# Mutating a minibinder against MjaVIP

The target is the putative type II restriction enzyme MjaVIP (mjaVIRP) from Methanocaldococcus jannaschii.

Target sequence: MLHFGGFIMEINHISKILEKEREEYIRNKVEEYLKQGFSKDDAVNKANQSWRTYIGHRIQDVIYNLLKKFLKDSGLKVTTDKALNNRNLPEELDKVKRLIAINYGEYLFLPDADVIVYKVENNDIKIIAIISVKNSFRERRFETTYWKLKLKESPVTSHIKVFLATPDKDNEISYKCPNGKPKKMRIILEYELDGIYFLKEDFEETEKAKHFGKIVEDIIEISKKL

Starting binder: SDLEKRAEQLIEFAEYLIRLAEELLEEGRPKFAILWLKLAVRFLQMALELARKNNLDELAERIEKLIERAKELIERAEKIKES

Predicted starting complex, target first:
């Protein structure tokens, strides 16, 4: 079993450093947009959107690479929704795409599955888990739960674990209400999903809400039961 | 062996983090680069401990060179951050 104790500690420091970097990024981007002729309010809005897009892609890449490298010796393979949207798919990835696609009449859609973990046994592909990476819950806050519910509707996909990985930097699901109760969004997400993995230290751990460093062990354990 | 596989996993992820940091330096984001480089050093130190405890001298030498490379990049990034 791979020990992630040091990784958990470094991840928590990363969140604090990221907030300092965000401030400088925003300041530089605002200055850049002001030079382009945008108003102060527009420059700030564009800078914040630019940061959310940028950091989202960076965190997705880190999560993908971590899972790919630490799961491969357990017979587990990892791909992304971006890779599955390529027109020239290898046969294996084409099968992965078909196994997770949801039918809406004449249209097929992939669930919100930034990272997909699967295994190949006896020439068969079994999807183990999908991981949605969310930096904030500003809009479509329950999109991941929607996809979990859709996957549960079919016996072909009902076994697929749906995880949320998040730094939750705005404390939308990690912090409690003033009265000590979990926030409504946290309650719903934790109830509906198979797990929430936080890229931060400051939250209450539960059976389903864990530090991100535990995700590799959890996925390996789940794969053994399938 | 299982210990060699674990060390290789740590090394491969650290190498990815170093490449990410190099991209960030090219983008003019040295503070971000330092973040990932420090994480890479932590993973390489874990791999080095495994290699040394199991007398894998060639692997240990490779890891030491990677640590040196990462630390050199941190120094460069610190200079860029201050300029």
């Amino acid at each position: 079993m791979l020990h992630f104790g040091g990784f958990i500690m470094e991840i928590n420091h990363i969140s604090k450093i990221l907030e300092k970097e965000r401030e400088e990024y925003i300041r530089n981007k605002v200055e850049e947009y002001l030079k382009q002729g945008f108003s102060k309010d527009d420059a700030v809005n564009k800078a914040n959107q630019s940061w959310r897009t940028y950091i989202g892609h960076r965190i997705q890449d880190v999560i993908y690479n971590l899972l790919k490298k630490f799961l491969k010796d357990s017979g587990l393979k990892v791909t992304t929704d971006k890779a599955l949207n390529n027109r020239n798919l290898p046969e294996e990835l084409d099968k992965v795409k078909r196994l997770i696609a949801i039918n809406y009449g004449e249209y097929l859609f992939l669930p919100d599955a930034d990272v997909i973990v699967y295994k190949v046994e006896n020439n068969d592909i079994k999807i183990i888990a999908i991981i949605s990476v969310k930096n904030s819950f500003r809009e479509r806050r329950f999109e991941t739960t929607y996809w979990k519910l859709k996957l549960k509707e079919s016996p072909v996909t009902s076994h697929i674990k749906v995880f949320l990985a998040t730094p939750d930097k705005d404390n939308e699901i990690s912090y409690k209400c003033p009265n000590g109760k979990p926030k409504k969004m946290r309650i719903i997400l934790e109830y509906e999903l198979d797990g929430i993995y936080f890229l931060k230290e400051d939250f209450e751990e539960t059976e389903k809400a864990k530090h991100f460093g535990k995700i590799v062990e959890d996925i390996i354990e789940i794969s053994k039961k399938l | 062996s299982d210990l060699e596989k674990r060390a290789e996993q740590l090394i491969e992820f650290a190498e990815y983090l170093i490449r990410l940091a190099e991209e960030l330096l090219e983008e003019g984001r040295p503070k971000f680069a330092i973040l990932w480089l420090k994480l890479a050093v932590r993973f390489l130190q874990m791999a080095l401990e495994l290699a040394r405890k199991n007398n894998l001298d060639e692997l240990a030498e490779r890891i030491e060179k990677l640590i040196e490379r990462a630390k050199e990049l941190i120094e460069r990034a610190e200079k860029i951050k201050e300029s």

All structures here, and all judgments of whether binding rises, falls or holds, are computed rather than measured.

## Trial 1: K5Y/R42F

If the budget covers only variants that improve binding, does K5Y/R42F qualify? It doesn't; predicted binding falls sharply, and the starting design remains the baseline.

Binder K5, in helix 1, only grazes target D73, while binder R42, in helix 2, forms a salt bridge with target E10. The mutant cannot be placed reliably on the target. Phenylalanine cannot pair with an acid, which may matter, but the two mutations are not separated.

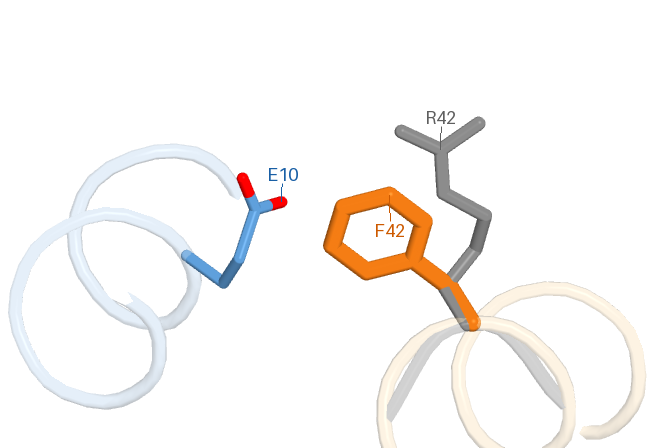
R42F near target E10, with the old binder overlaid on the new pose, the old side chain gray, the new one orange and the target residue blue. Throughout, dashed lines are the polar contacts of just the one model drawn; the description keeps to bonds found in a majority of the models.

## Trial 2: Q9K/L35E

Does Q9K/L35E leave binding better or worse than the baseline? Better, by prediction, and both mutations carry forward.

In helix 1, binder K9 replaces a hydrogen bond to target D73 with a salt bridge. In helix 2, binder E35 gives up leucine's contact with target I14, keeps target I17 and pairs with target K20. Both complement nearby charges, but the pose also shifts and binder E27 loses its links to target Y54 and R58, so the source of the gain is uncertain.

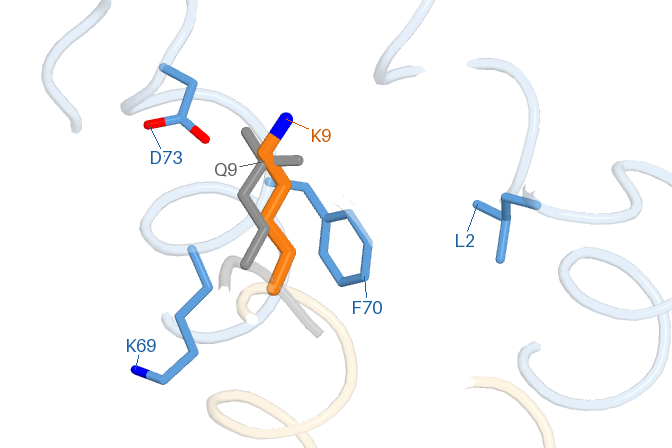
Q9K beside target K69, F70 and D73.

## Trial 3: F43R

Is F43R favourable or unfavourable for binding? It is predicted to be strongly unfavourable, so the baseline stands.

Binder F43, in helix 2, rests against target F7, E10 and I11. With arginine, no dependable bound arrangement emerges. This largely hydrophobic patch probably accommodates a nonpolar ring much better than a charge.

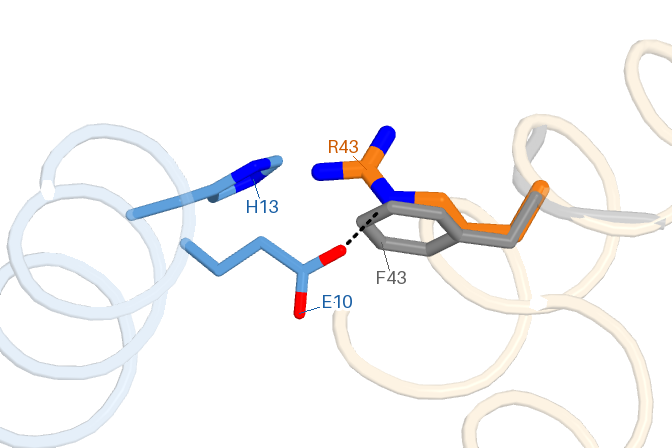
F43R near target E10 and H13, with the old binder overlaid on the new pose.

## Trial 4: K5Y/K9Q

Could you tell me whether K5Y/K9Q improves affinity? No, computed affinity is steady, and neither mutation is kept.

Binder Y5 lies against target D73, which lysine only brushes. Binder Q9 exchanges the salt bridge for hydrogen bonds to target D73 and the backbone of target F70. These changes may be individually small or may cancel.

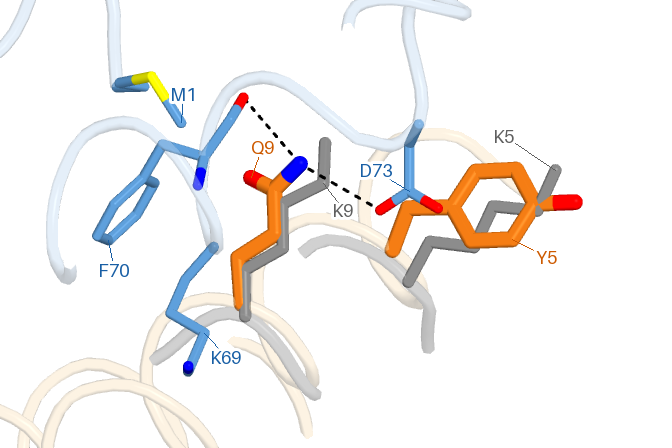
K5Y/K9Q beside target M1, K69, F70 and D73.

## Trial 5: K9Q/E27L

With funds only for improved binders, does K9Q/E27L qualify? It qualifies; modelled binding goes up, making this the baseline.

Binder Q9 again trades its salt bridge for hydrogen bonds to target F70 and D73. Binder position 27, late in helix 1, has no lasting target contact as either glutamate or leucine. The contacts do not explain why this pair fares better than the previous one.

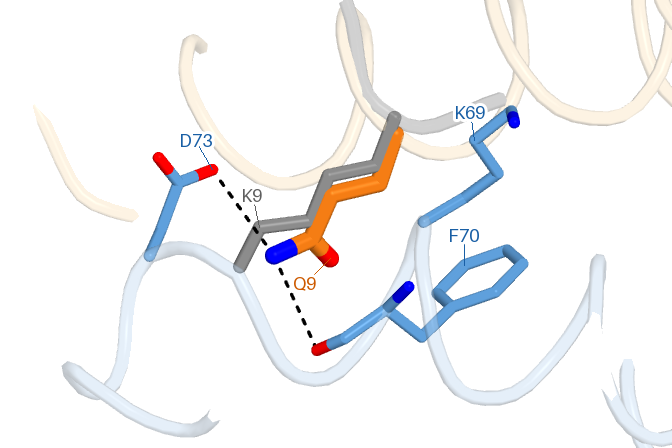
K9Q beside target K69, F70 and D73.

## Trial 6: L17V/L27E

Is binding better or worse with L17V/L27E? Slightly worse in the prediction, so the pair is dropped.

Neither helix 1 position touches the target consistently, before or after. Valine is smaller than leucine and less suited to helices, so an effect on the binder's own fold is possible, though unproven.

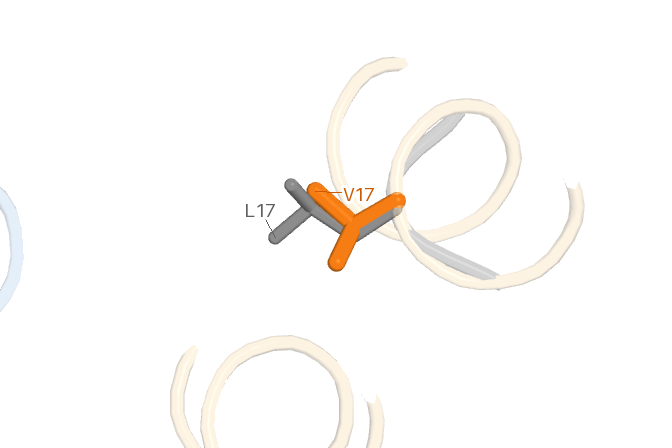
L17V, with no target residue near enough to draw.

## Trial 7: L27E/F43Y

Is L27E/F43Y favourable or unfavourable? Strongly unfavourable for predicted binding, and the baseline stays.

Binder position 27 still makes no regular contact. Binder Y43 keeps packing against target F7 and E10, stops packing against target I11, and hydrogen bonds to the target backbone at F7 and I11. Burying a hydroxyl may cost more than those bonds repay. That would fit F43R, although F43Y is not tested alone.

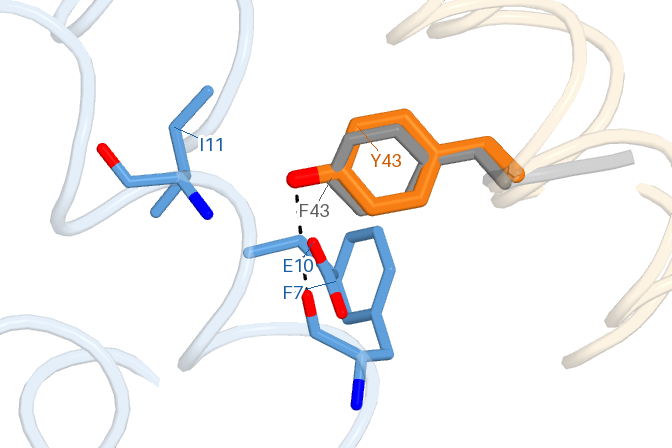
F43Y among target F7, E10 and I11.

## Trial 8: R6F/L27E

Would you kindly say whether R6F/L27E improves affinity? No, expected affinity holds level, and the baseline is unchanged.

In helix 1, binder R6 skims target H3, whereas F6 settles against target F7 and F70. Binder E27 finds no stable partner. Elsewhere, binder R29 gains a hydrogen bond to target Y54 but approaches the like-charged target R58, which may offset the added contacts.

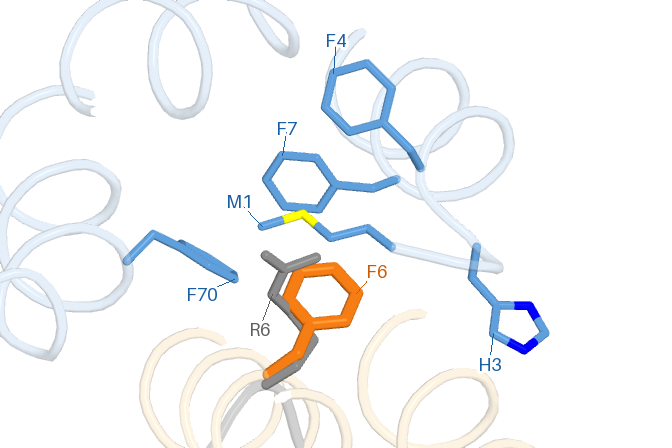
R6F near target H3, F4, F7 and F70.

## Trial 9: K5H/L27E

Does K5H/L27E earn a place in a budget reserved for better binding? It doesn't; predicted binding is flat, so it is set aside.

Binder H5 leans on target D73 just as lysine does, and binder position 27 remains unengaged. Both positions appear fairly tolerant.

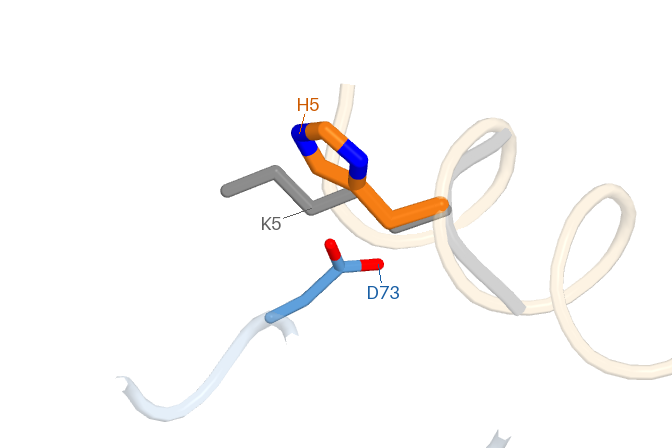
K5H beside target D73.

## Trial 10: L24Y/F32I/K53Q

Does L24Y/F32I/K53Q bind better or worse than the baseline? Slightly better, as modelled, and all three mutations carry forward.

In helix 1, binder L24 hardly reaches target E21, Y54 and R58, while Y24 hydrogen bonds to each, its longer, hydroxyl-tipped side chain plausibly suiting this polar cluster. In helix 2, binder I32 retains phenylalanine's contact with target E21 and adds target K20. Binder position 53 has no persistent contact either way. No single mutation can take the credit.

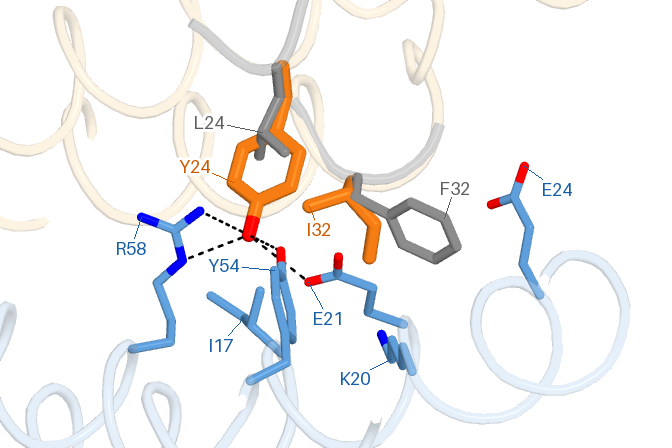
L24Y/F32I among target K20, E21, Y54 and R58.

## Trial 11: L27E/K38E/Q53E

Is L27E/K38E/Q53E favourable or unfavourable? Neither; the computed effect looks neutral, and the baseline holds.

None of these binder positions engages the target steadily beforehand, and afterwards E53 merely brushes target H3. The added negative charge probably lies too far outside the interface to matter.

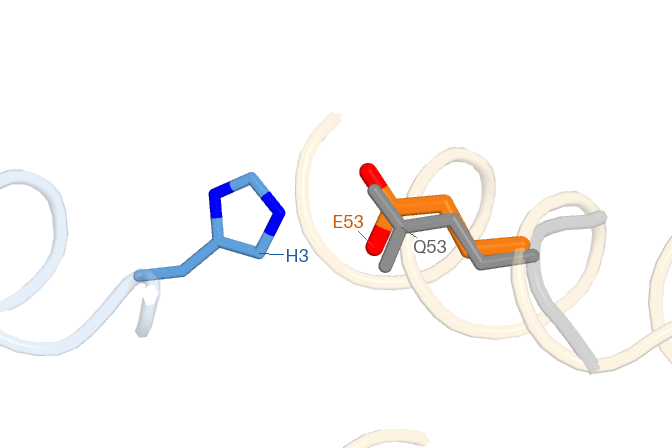
Q53E near target H3.

## Trial 12: R42H

May I ask whether R42H improves affinity? No, predicted affinity drops, so arginine stays.

Binder H42 still touches target E10 but loses the salt bridge, as expected of a shorter, mostly uncharged side chain. Binder Y16 and Y24 also lose hydrogen bonds to target D61 and E21, respectively. This lone mutation suggests that arginine's reach and charge matter, consistent with trial 1.

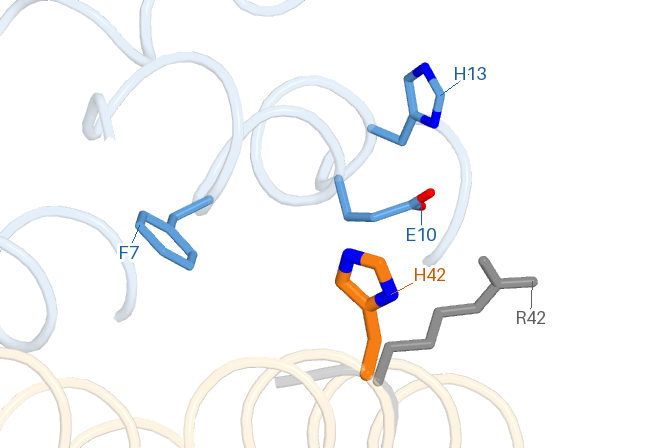
R42H near target F7, E10 and H13.

## Trial 13: K5N/E35F/W36I

If only gains in binding get funded, does K5N/E35F/W36I qualify? It doesn't; modelled binding falls steeply, and the baseline is retained.

Binder N5 preserves the contact with target D73. Binder F35 still meets target I17 and K20 but cannot form the salt bridge. Next along helix 2, binder W36 covers target I14, I17 and L18, which the smaller I36 scarcely reaches. Lost charge pairing and lost hydrophobic packing could both contribute.

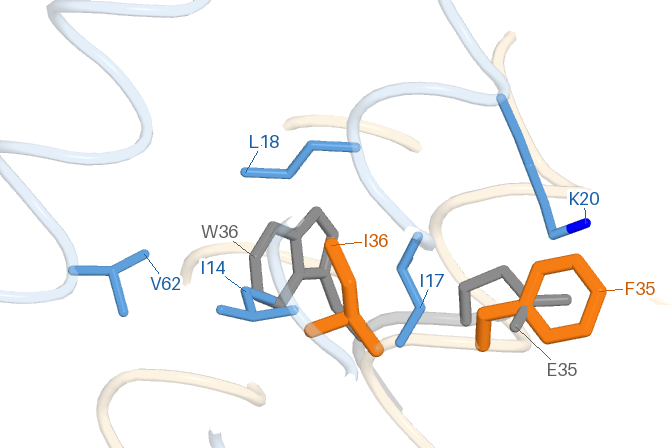
E35F/W36I among target I14, I17, L18 and K20.

## Trial 14: L27E/K38E/E49Q

Does L27E/K38E/E49Q leave binding better or worse? Neither; predicted binding looks about equal, and the mutations are not adopted.

Binder position 27 and helix 2 positions 38 and 49 lack sustained target contacts before and after, which probably explains the indifference. Binder R29 gains a salt bridge to target E24 without evident net benefit.

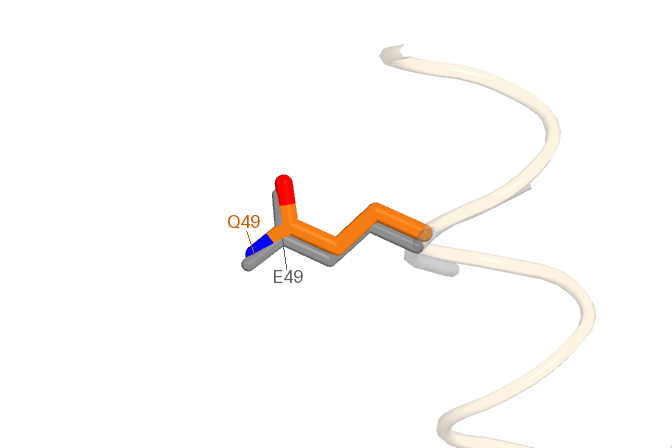
E49Q, with no target residue near enough to draw.

## L24Y/E27L/F32I/L35E/K53Q

The best design overall comes from trial 10. It carries these five mutations and is predicted to bind far better than the start, with a confidently modelled interface.

Final binder: SDLEKRAEQLIEFAEYLIRLAEEYLELGRPKIAIEWLKLAVRFLQMALELARQNNLDELAERIEKLIERAKELIERAEKIKES

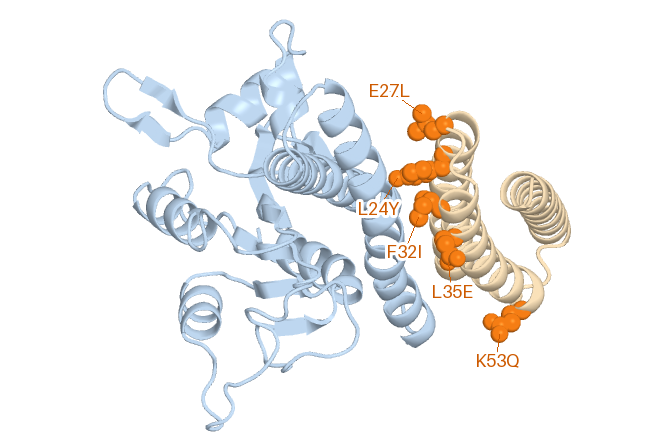
The whole final complex, with the target pale blue, the binder pale orange and side chains that differ from the start as orange spheres.

## What this target wants from a binder

On binder helix 2, the predictions favour large hydrophobic rings: F43 against target F7, and W36 over target I14, I17 and L18. Complementary charges flank them, with binder R42 pairing with target E10 and binder E35 with target K20. Only positions 42 and 43 are tested by single mutations.

On helix 1, the favoured design offers hydrogen bonds from binder Q9 to target F70 and D73, and from binder Y24 to target E21, Y54 and R58. Binder L10, F13 and Y16, never varied, line the target helix between V62 and F70.

The predictions disfavour a charged or hydroxyl-bearing replacement for binder F43, removing the charge at 42, and shrinking W36 while losing the acid at 35. They show little reward for changing charges at outlying binder positions such as 38 and 49.